# Mutating a nanobody against a Domibacillus DUF1797 protein

The target is a DUF1797 domain-containing protein from Domibacillus.

Target sequence: MSFDHIKEMLETLCYYKDVDIIHTFNKDEEPLLKVSCVKNTKTLQLAFIQNQTIEYYEDVEEAAFIIGEIIDQ

Starting nanobody, numbered sequentially along the chain: QVQLQESGGGLVQSGGSLRLSCAASRNISAIFVVGWYRQAPGNQRELVASISSKDRTYYVDSVKGRFTISRDIAENTVYLQMNSLNPEDTAVYYCKGLELEGGGLYAYWGKGTQVTVSS

Folding the sequences together gives this model.
Amino acid sequence: MSFDHIKEMLETLCYYKDVDIIHTFNKDEEPLLKVSCVKNTKTLQLAFIQNQTIEYYEDVEEAAFIIGEIIDQ
Amino acid sequence: QVQLQESGGGLVQSGGSLRLSCAASRNISAIFVVGWYRQAPGNQRELVASISSKDRTYYVDSVKGRFTISRDIAENTVYLQMNSLNPEDTAVYYCKGLELEGGGLYAYWGKGTQVTVSS
Repeated sequence: MSFDHIKEMLETLCYYKDVDIIHTFNKDEEPLLKVSCVKNTKTLQLAFIQNQTIEYYEDVEEAAFIIGEIIDQ
Repeated sequence: QVQLQESGGGLVQSGGSLRLSCAASRNISAIFVVGWYRQAPGNQRELVASISSKDRTYYVDSVKGRFTISRDIAENTVYLQMNSLNPEDTAVYYCKGLELEGGGLYAYWGKGTQVTVSS
């Protein structure tokens, strides 16, 4: 999945305020992390499935780069 | 825990160049992503460039073609080569390392180095 595709997907998460959208990113068909938008913000929440930790990113492009690298591990 | 130390900042004239260094206390080949950030007075800290453990790079639009991020595994250092500097590049520059451990991300910040670009 390309950087541009990830970026577009992330932008969609914060665009629709009336719907709780969660996107799951996989590696080798195994779930790695769930991404959502913090309500009424532009902040992205990355919830890591295996250890249940949460990281926050305010910059969509930074988040897209990080997610792309995680998936390609 | 990774320790990061920036160096190479200073005063430079518009159009000039500087190279920043980010020295790591651990082998940088194991650091998942290293990024350079900058913060001008009165602004939020912003991403400038990132490099992954696979040498993939990302640059924000304002620095594309002028800045180059790189790493030297033997010197355990990440560099930011900054060319064609202008006064808007004036800021404290921070190095940030990310480690991916146990299925989560852990961030480490350096203390910063001042870059001042005069007219």

All structures and outcomes here were computed rather than measured, so every statement about binding is a prediction.

## CDR2 and the target's acidic helix

The first design changed R to M at position 56, in the nanobody's CDR2. R56 lay against the target's F65 and E69 and formed salt bridges with its E69 and D72. Predicted affinity fell, and the starting design remained the current lead. M56 still touched E69, but its salt bridges were gone, as was the one from the binder's K54 to D72. An uncharged side chain probably cannot replace arginine beside these acids.

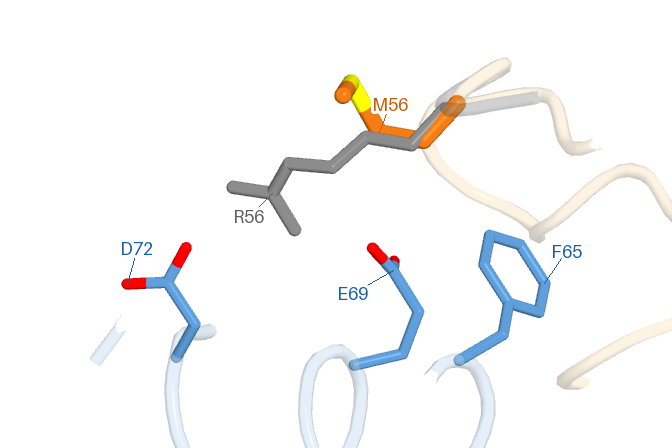
R to M at position 56 near the target's F65, E69 and D72, with the old side chain gray, the new one orange and target residues blue. Dashes in these pictures mark polar contacts in a single prediction; a bond that most other predictions lack is treated as absent in the text.

Next came Y to W at position 58 together with G to I at position 103, in CDR3. Y58 rested on the target's F3, E61 and F65 and hydrogen bonded to E61, while G103 only grazed the target's F48, Q50 and N51. The pair ranked far lower. No reliable model of the complex emerged, so although both mutations added bulk, neither could be singled out.

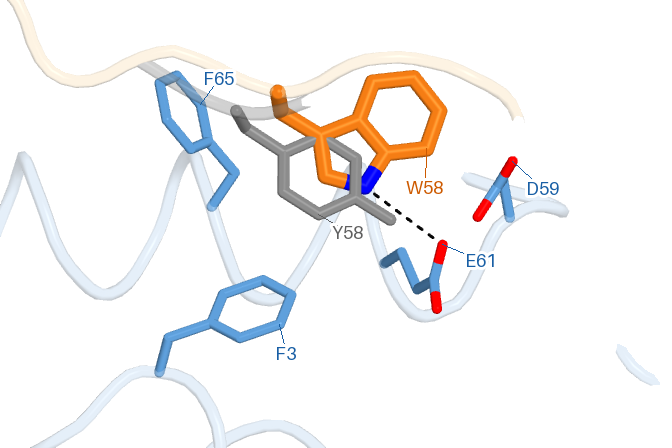
Y to W at position 58, with the target's F3, D59, E61 and F65.

Another design swapped D to G at position 55, a CDR2 residue with no lasting target contact. It scored about level with the current lead and was not kept. The glycine also stayed clear of the target, and a new contact between the binder's L100 and the target's Q73 brought no evident benefit.

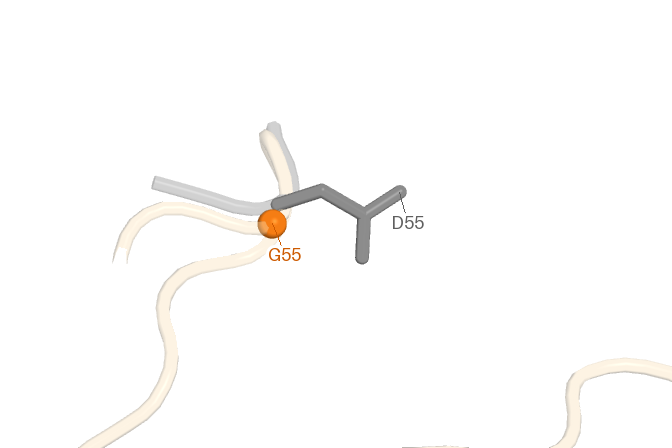
D to G at position 55, with no target residue close enough to draw.

Y to V at position 58 was then tried alone, replacing the ring that met the target's F3, E61 and F65. This design ranked higher and became the current lead. V58 kept contact with both phenylalanines while giving up E61 and its hydrogen bond. That bond was apparently dispensable, and a compact aliphatic side chain may fit this hydrophobic patch more comfortably than tyrosine.

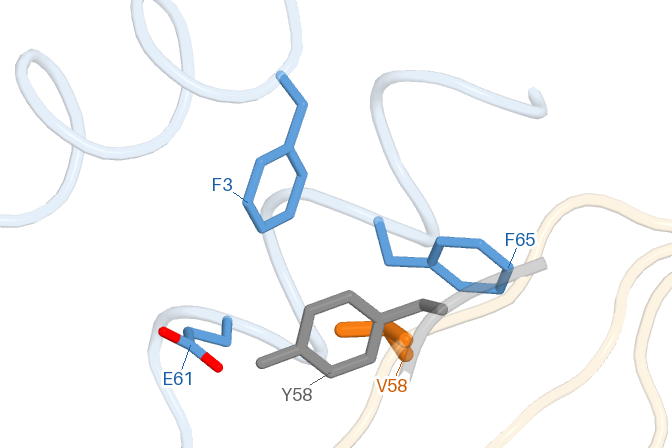
Y to V at position 58, beside the target's F3, E61 and F65.

With V58 in place, the next mutation was S to M at position 52. This CDR2 serine sat against the target's F65 and E69 and hydrogen bonded to E69. Predicted affinity dropped steeply. The nanobody shifted its pose, leaving M52 against the target's E62 and F65. New polar contacts formed with the target's E62, E55 and N51, but the binder's F32 left Q73 and its K54 lost a hydrogen bond to the D72 backbone. Methionine probably could not fit where serine had been, and it had no hydroxyl for E69.

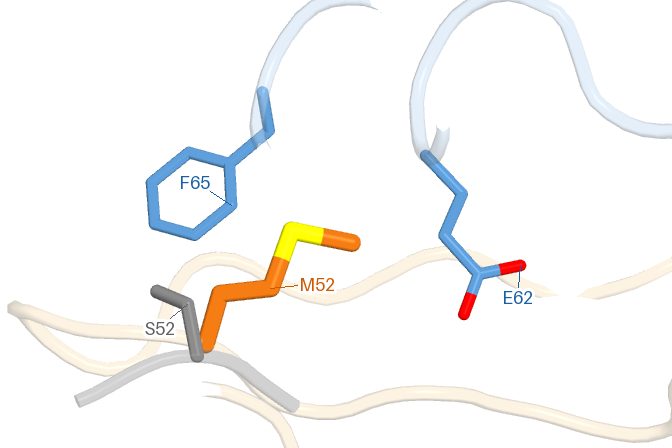
S to M at position 52, with the old binder laid onto the new pose and the target's E62 and F65 drawn.

## The flanks of CDR2 and CDR3

One design combined I to W at position 51 with G to I at position 104. The binder's I51 just brushed the target's F65, and G104 lay at the fringe of the target's F48, N51 and T53. It scored below the current lead. W51 remained marginal, while I104 settled against the target's Q50 and N51. Among other rearrangements, the binder's V33 traded the target's I66 for E69, and its K54 lost the salt bridge to D72. Those losses may have outweighed the gains, though either mutation could have caused them.

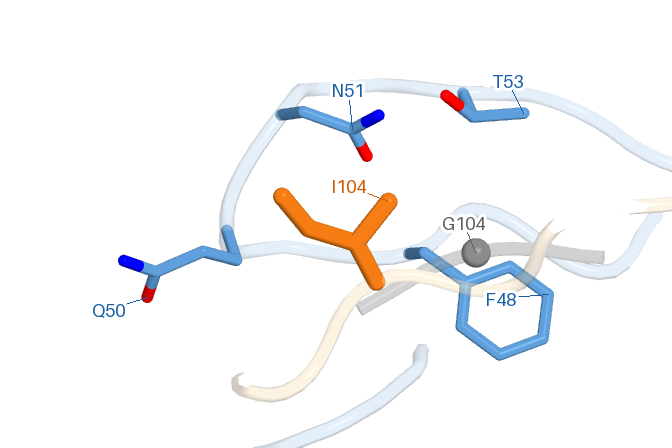
G to I at position 104, near the target's F48, Q50, N51 and T53.

T to V at position 57 altered a binder residue that made only glancing contact with the target's F65. The ranking held steady, and threonine stayed. V57 was just as peripheral, which suggests that exchanging a hydroxyl for a methyl mattered little here.

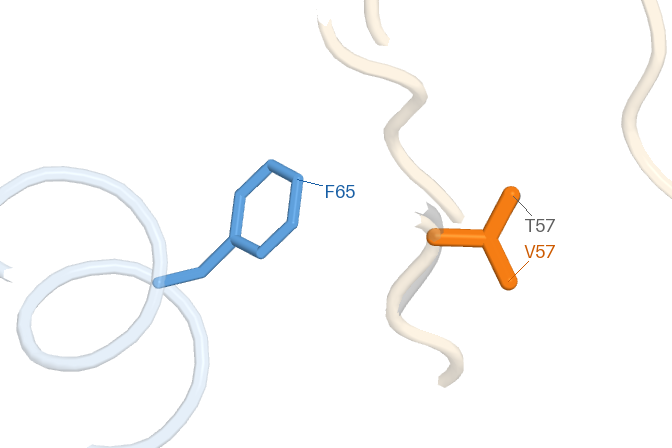
T to V at position 57, near the target's F65.

At the base of CDR3, the next design made K to R at position 96. The lysine had formed a salt bridge with the target's E62 in the starting model, but scarcely reached it in the current lead. Predicted affinity was essentially unchanged, so K96 was retained. R96 did form a salt bridge with E62, a reminder that an attractive new contact need not improve a design.

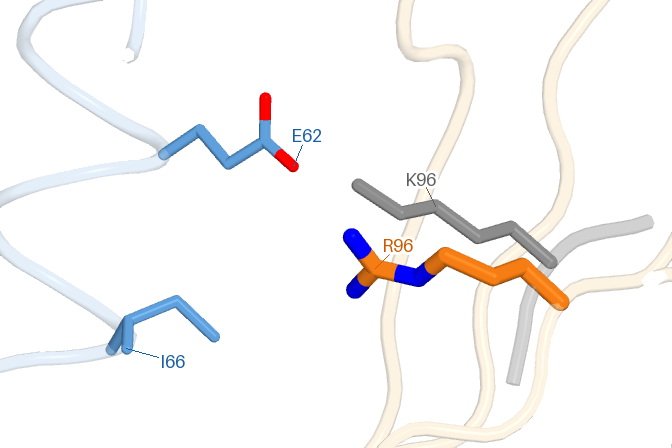
K to R at position 96, with the target's E62 and I66.

Back in CDR2, S to H at position 52 replaced the serine that touched the target's F65 and hydrogen bonded to its E69. The design ranked far below the current lead, and its binding pose could not be modelled with confidence. Histidine can donate a hydrogen bond, so the likelier problem was fitting its ring into the space of a serine.

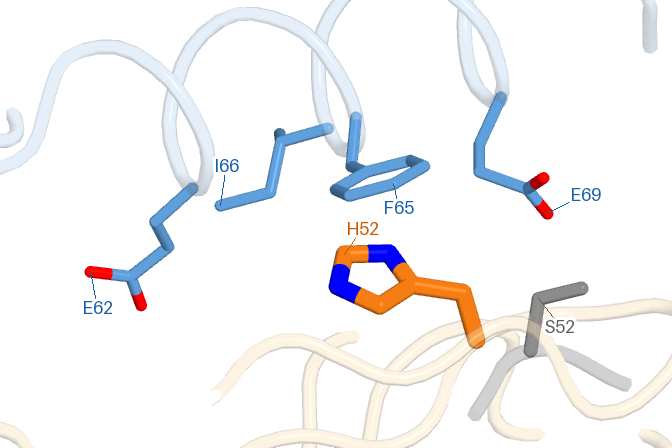
S to H at position 52, among the target's E62, F65, I66 and E69.

E to R at position 99 reversed the charge of a CDR3 residue that had no stable contact with the target. Predicted affinity went down. R99 found no partner either, and the binder's S52 slipped away from the target's F65. The contacts do not really explain the decline, but adding positive charge was evidently no automatic gain against this acidic surface.

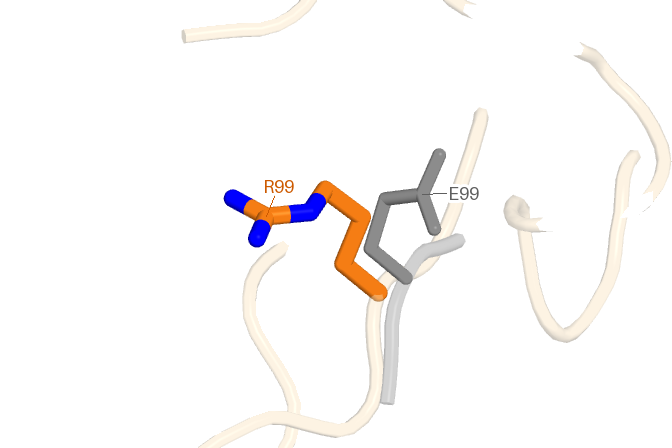
E to R at position 99, with no target residue near enough to show.

Further along CDR3 came G to M at position 102, where the glycine's backbone hydrogen bonded to the target's N51. This design scored much the same as the current lead and was set aside. M102 merely skimmed the target's Q50 and N51, without the hydrogen bond. Neither that bond nor the added side chain seemed to count for much.

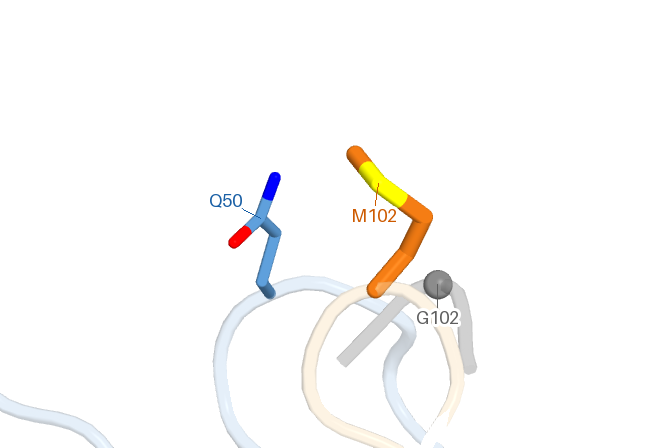
G to M at position 102, next to the target's Q50.

S to D at position 52 was paired with G to R at position 104. The serine supplied its hydrogen bond to the target's E69 beside F65, and the glycine only skirted the target's F48, N51 and T53. Predicted affinity fell sharply, with no dependable pose to inspect. Aspartate would put a negative charge beside E69, a plausible cause, but the arginine may also have contributed.

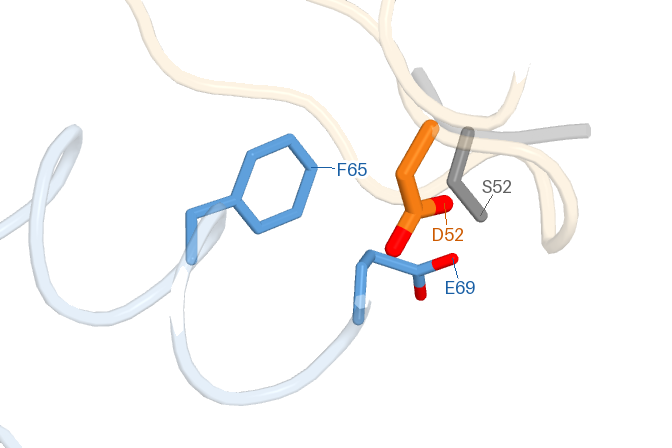
S to D at position 52, with the target's F65 and E69.

## The surface around the target's F65

The next design joined S to N at position 53 with V to L at position 58. The binder's S53 had no consistent target contact, and V58 leaned on the target's F3 and F65. The pair scored above the current lead and took its place. N53 hydrogen bonded to the target's Q73, while L58 lay along its E61, E62 and F65. The binder's Y106 also gained a hydrogen bond to the target's N51, and its D61 no longer sat near the like-charged E61. Either the new polar contacts or leucine's longer reach could have helped, and no design separated the two mutations.

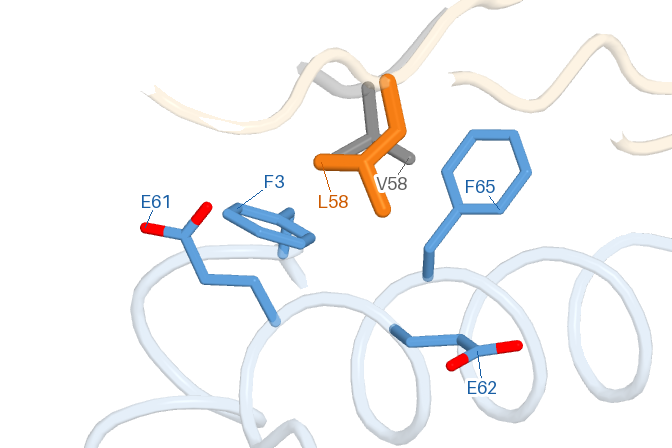
V to L at position 58, with the target's F3, E61, E62 and F65.

On that background, S to F at position 52 was combined with L to K at position 58. S52 touched the target's F65 and bonded to E69, and L58 covered the target's E61, E62 and F65. The result ranked much lower and yielded no trustworthy pose. A large ring at 52 would fit the pattern of earlier failures there, although lysine's own effect remained unknown.

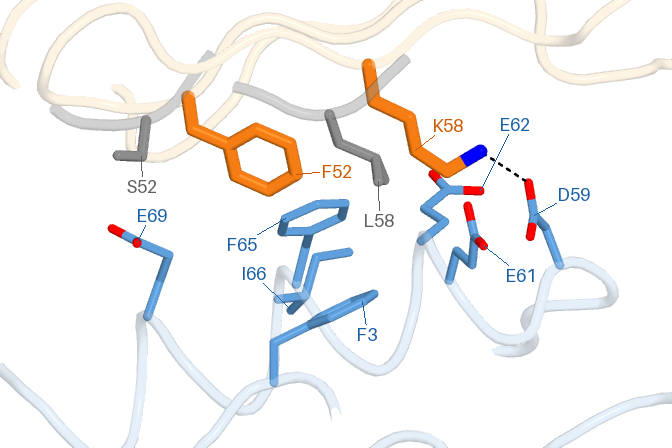
S to F at position 52 and L to K at position 58, with the target's F3, D59, E61, E62, F65, I66 and E69.

T to I at position 57 revisited the threonine on the outskirts of the target's F65. Predicted affinity hardly moved, and the mutation was not adopted. I57 still made only faint contact, though nearby the binder's S52 lost touch with F65 and its L58 with E62. As with valine, extra hydrophobicity seemed to offer little this far from the surface.

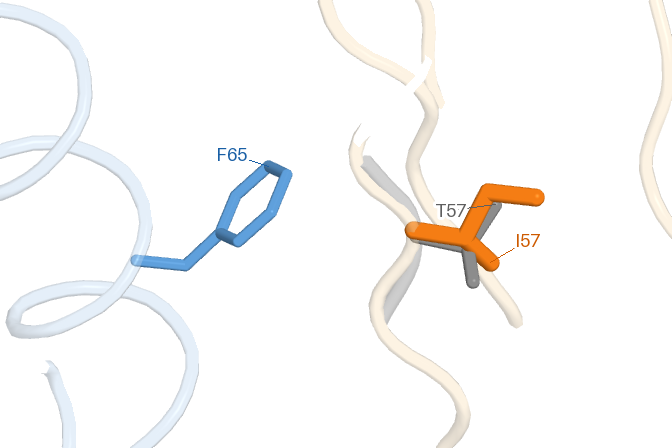
T to I at position 57, beside the target's F65.

## CDR1, CDR2 and the target's E69

In CDR1, F to M at position 32 replaced a ring that rested against the target's E69, I70 and Q73. Predicted affinity rose, making this the current lead. M32 kept the same partners, and the binder's V33 gained contact with E69. Meanwhile its R56 no longer lay closely against E69, and its Y106 lost the hydrogen bond to the target's N51. Flexible methionine may follow the end of the helix better than a rigid ring, though the contacts alone do not establish this.

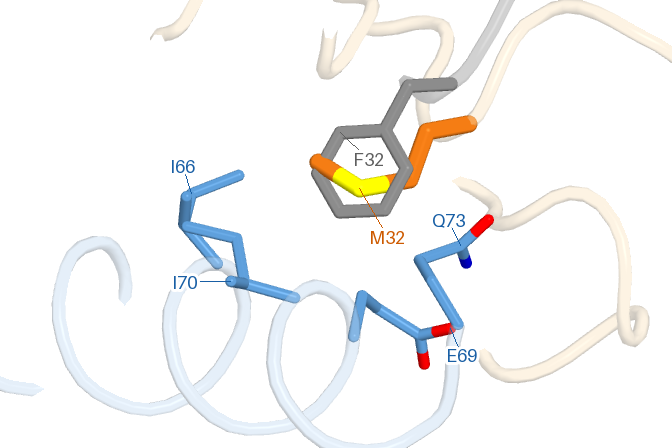
F to M at position 32, with the target's I66, E69, I70 and Q73.

Then came S to E at position 52, where serine still touched and hydrogen bonded to the target's E69. This design scored far below the current lead. E52 pressed against the target's F65 and E69, bringing two negative charges together. The binder's V33, R56 and L100 lost hydrophobic contact with the target's I66, F65 and I70, respectively. Repulsion probably compounded the trouble that larger side chains had already shown here.

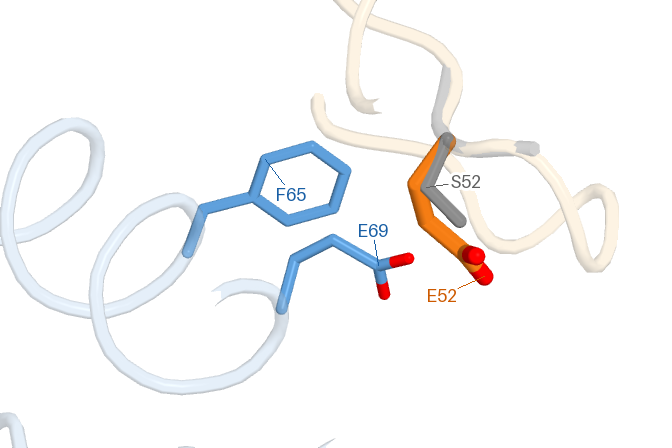
S to E at position 52, next to the target's F65 and E69.

## What this target wants

The best design carried F to M at position 32, S to N at position 53 and Y to L at position 58. It ranked far higher than the starting nanobody, with a confidently modelled interface.

Its sequence: QVQLQESGGGLVQSGGSLRLSCAASRNISAIMVVGWYRQAPGNQRELVASISNKDRTLYVDSVKGRFTISRDIAENTVYLQMNSLNPEDTAVYYCKGLELEGGGLYAYWGKGTQVTVSS

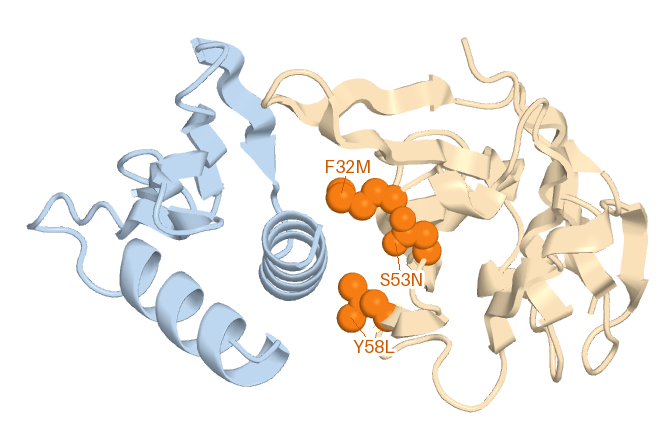
The whole final complex, with the target pale blue, the binder pale orange and side chains that differ from the start as orange spheres.

The predictions favor hydrophobic cover for the target's F3, F65, I66 and I70, with polar partners for the neighboring acids. Binder position 58 did well with an aliphatic side chain, ending as leucine against F3, E61 and F65, and position 32 preferred methionine to phenylalanine beside I70. The binder's V33, L47, S50, L98, L100 and L105 completed this surface, and its Y37 hydrogen bonded to the target's E62, but none of these was varied.

The models also favor a small hydrogen bond donor at binder position 52, facing the target's E69, and a positive charge at 56, where arginine paired with E69 and D72. N53 came along in an improved pair, but its own value was unresolved. The substitutions tried at binder positions 55, 57, 96 and 102 made little difference.

Above all, the predictions argue against larger or acidic residues at position 52, since every design that replaced this serine ranked far lower. They also discourage removing the charge at 56 or reversing it at 99. Bulky residues at 103 and 104 deserve caution, although they appeared only alongside other mutations.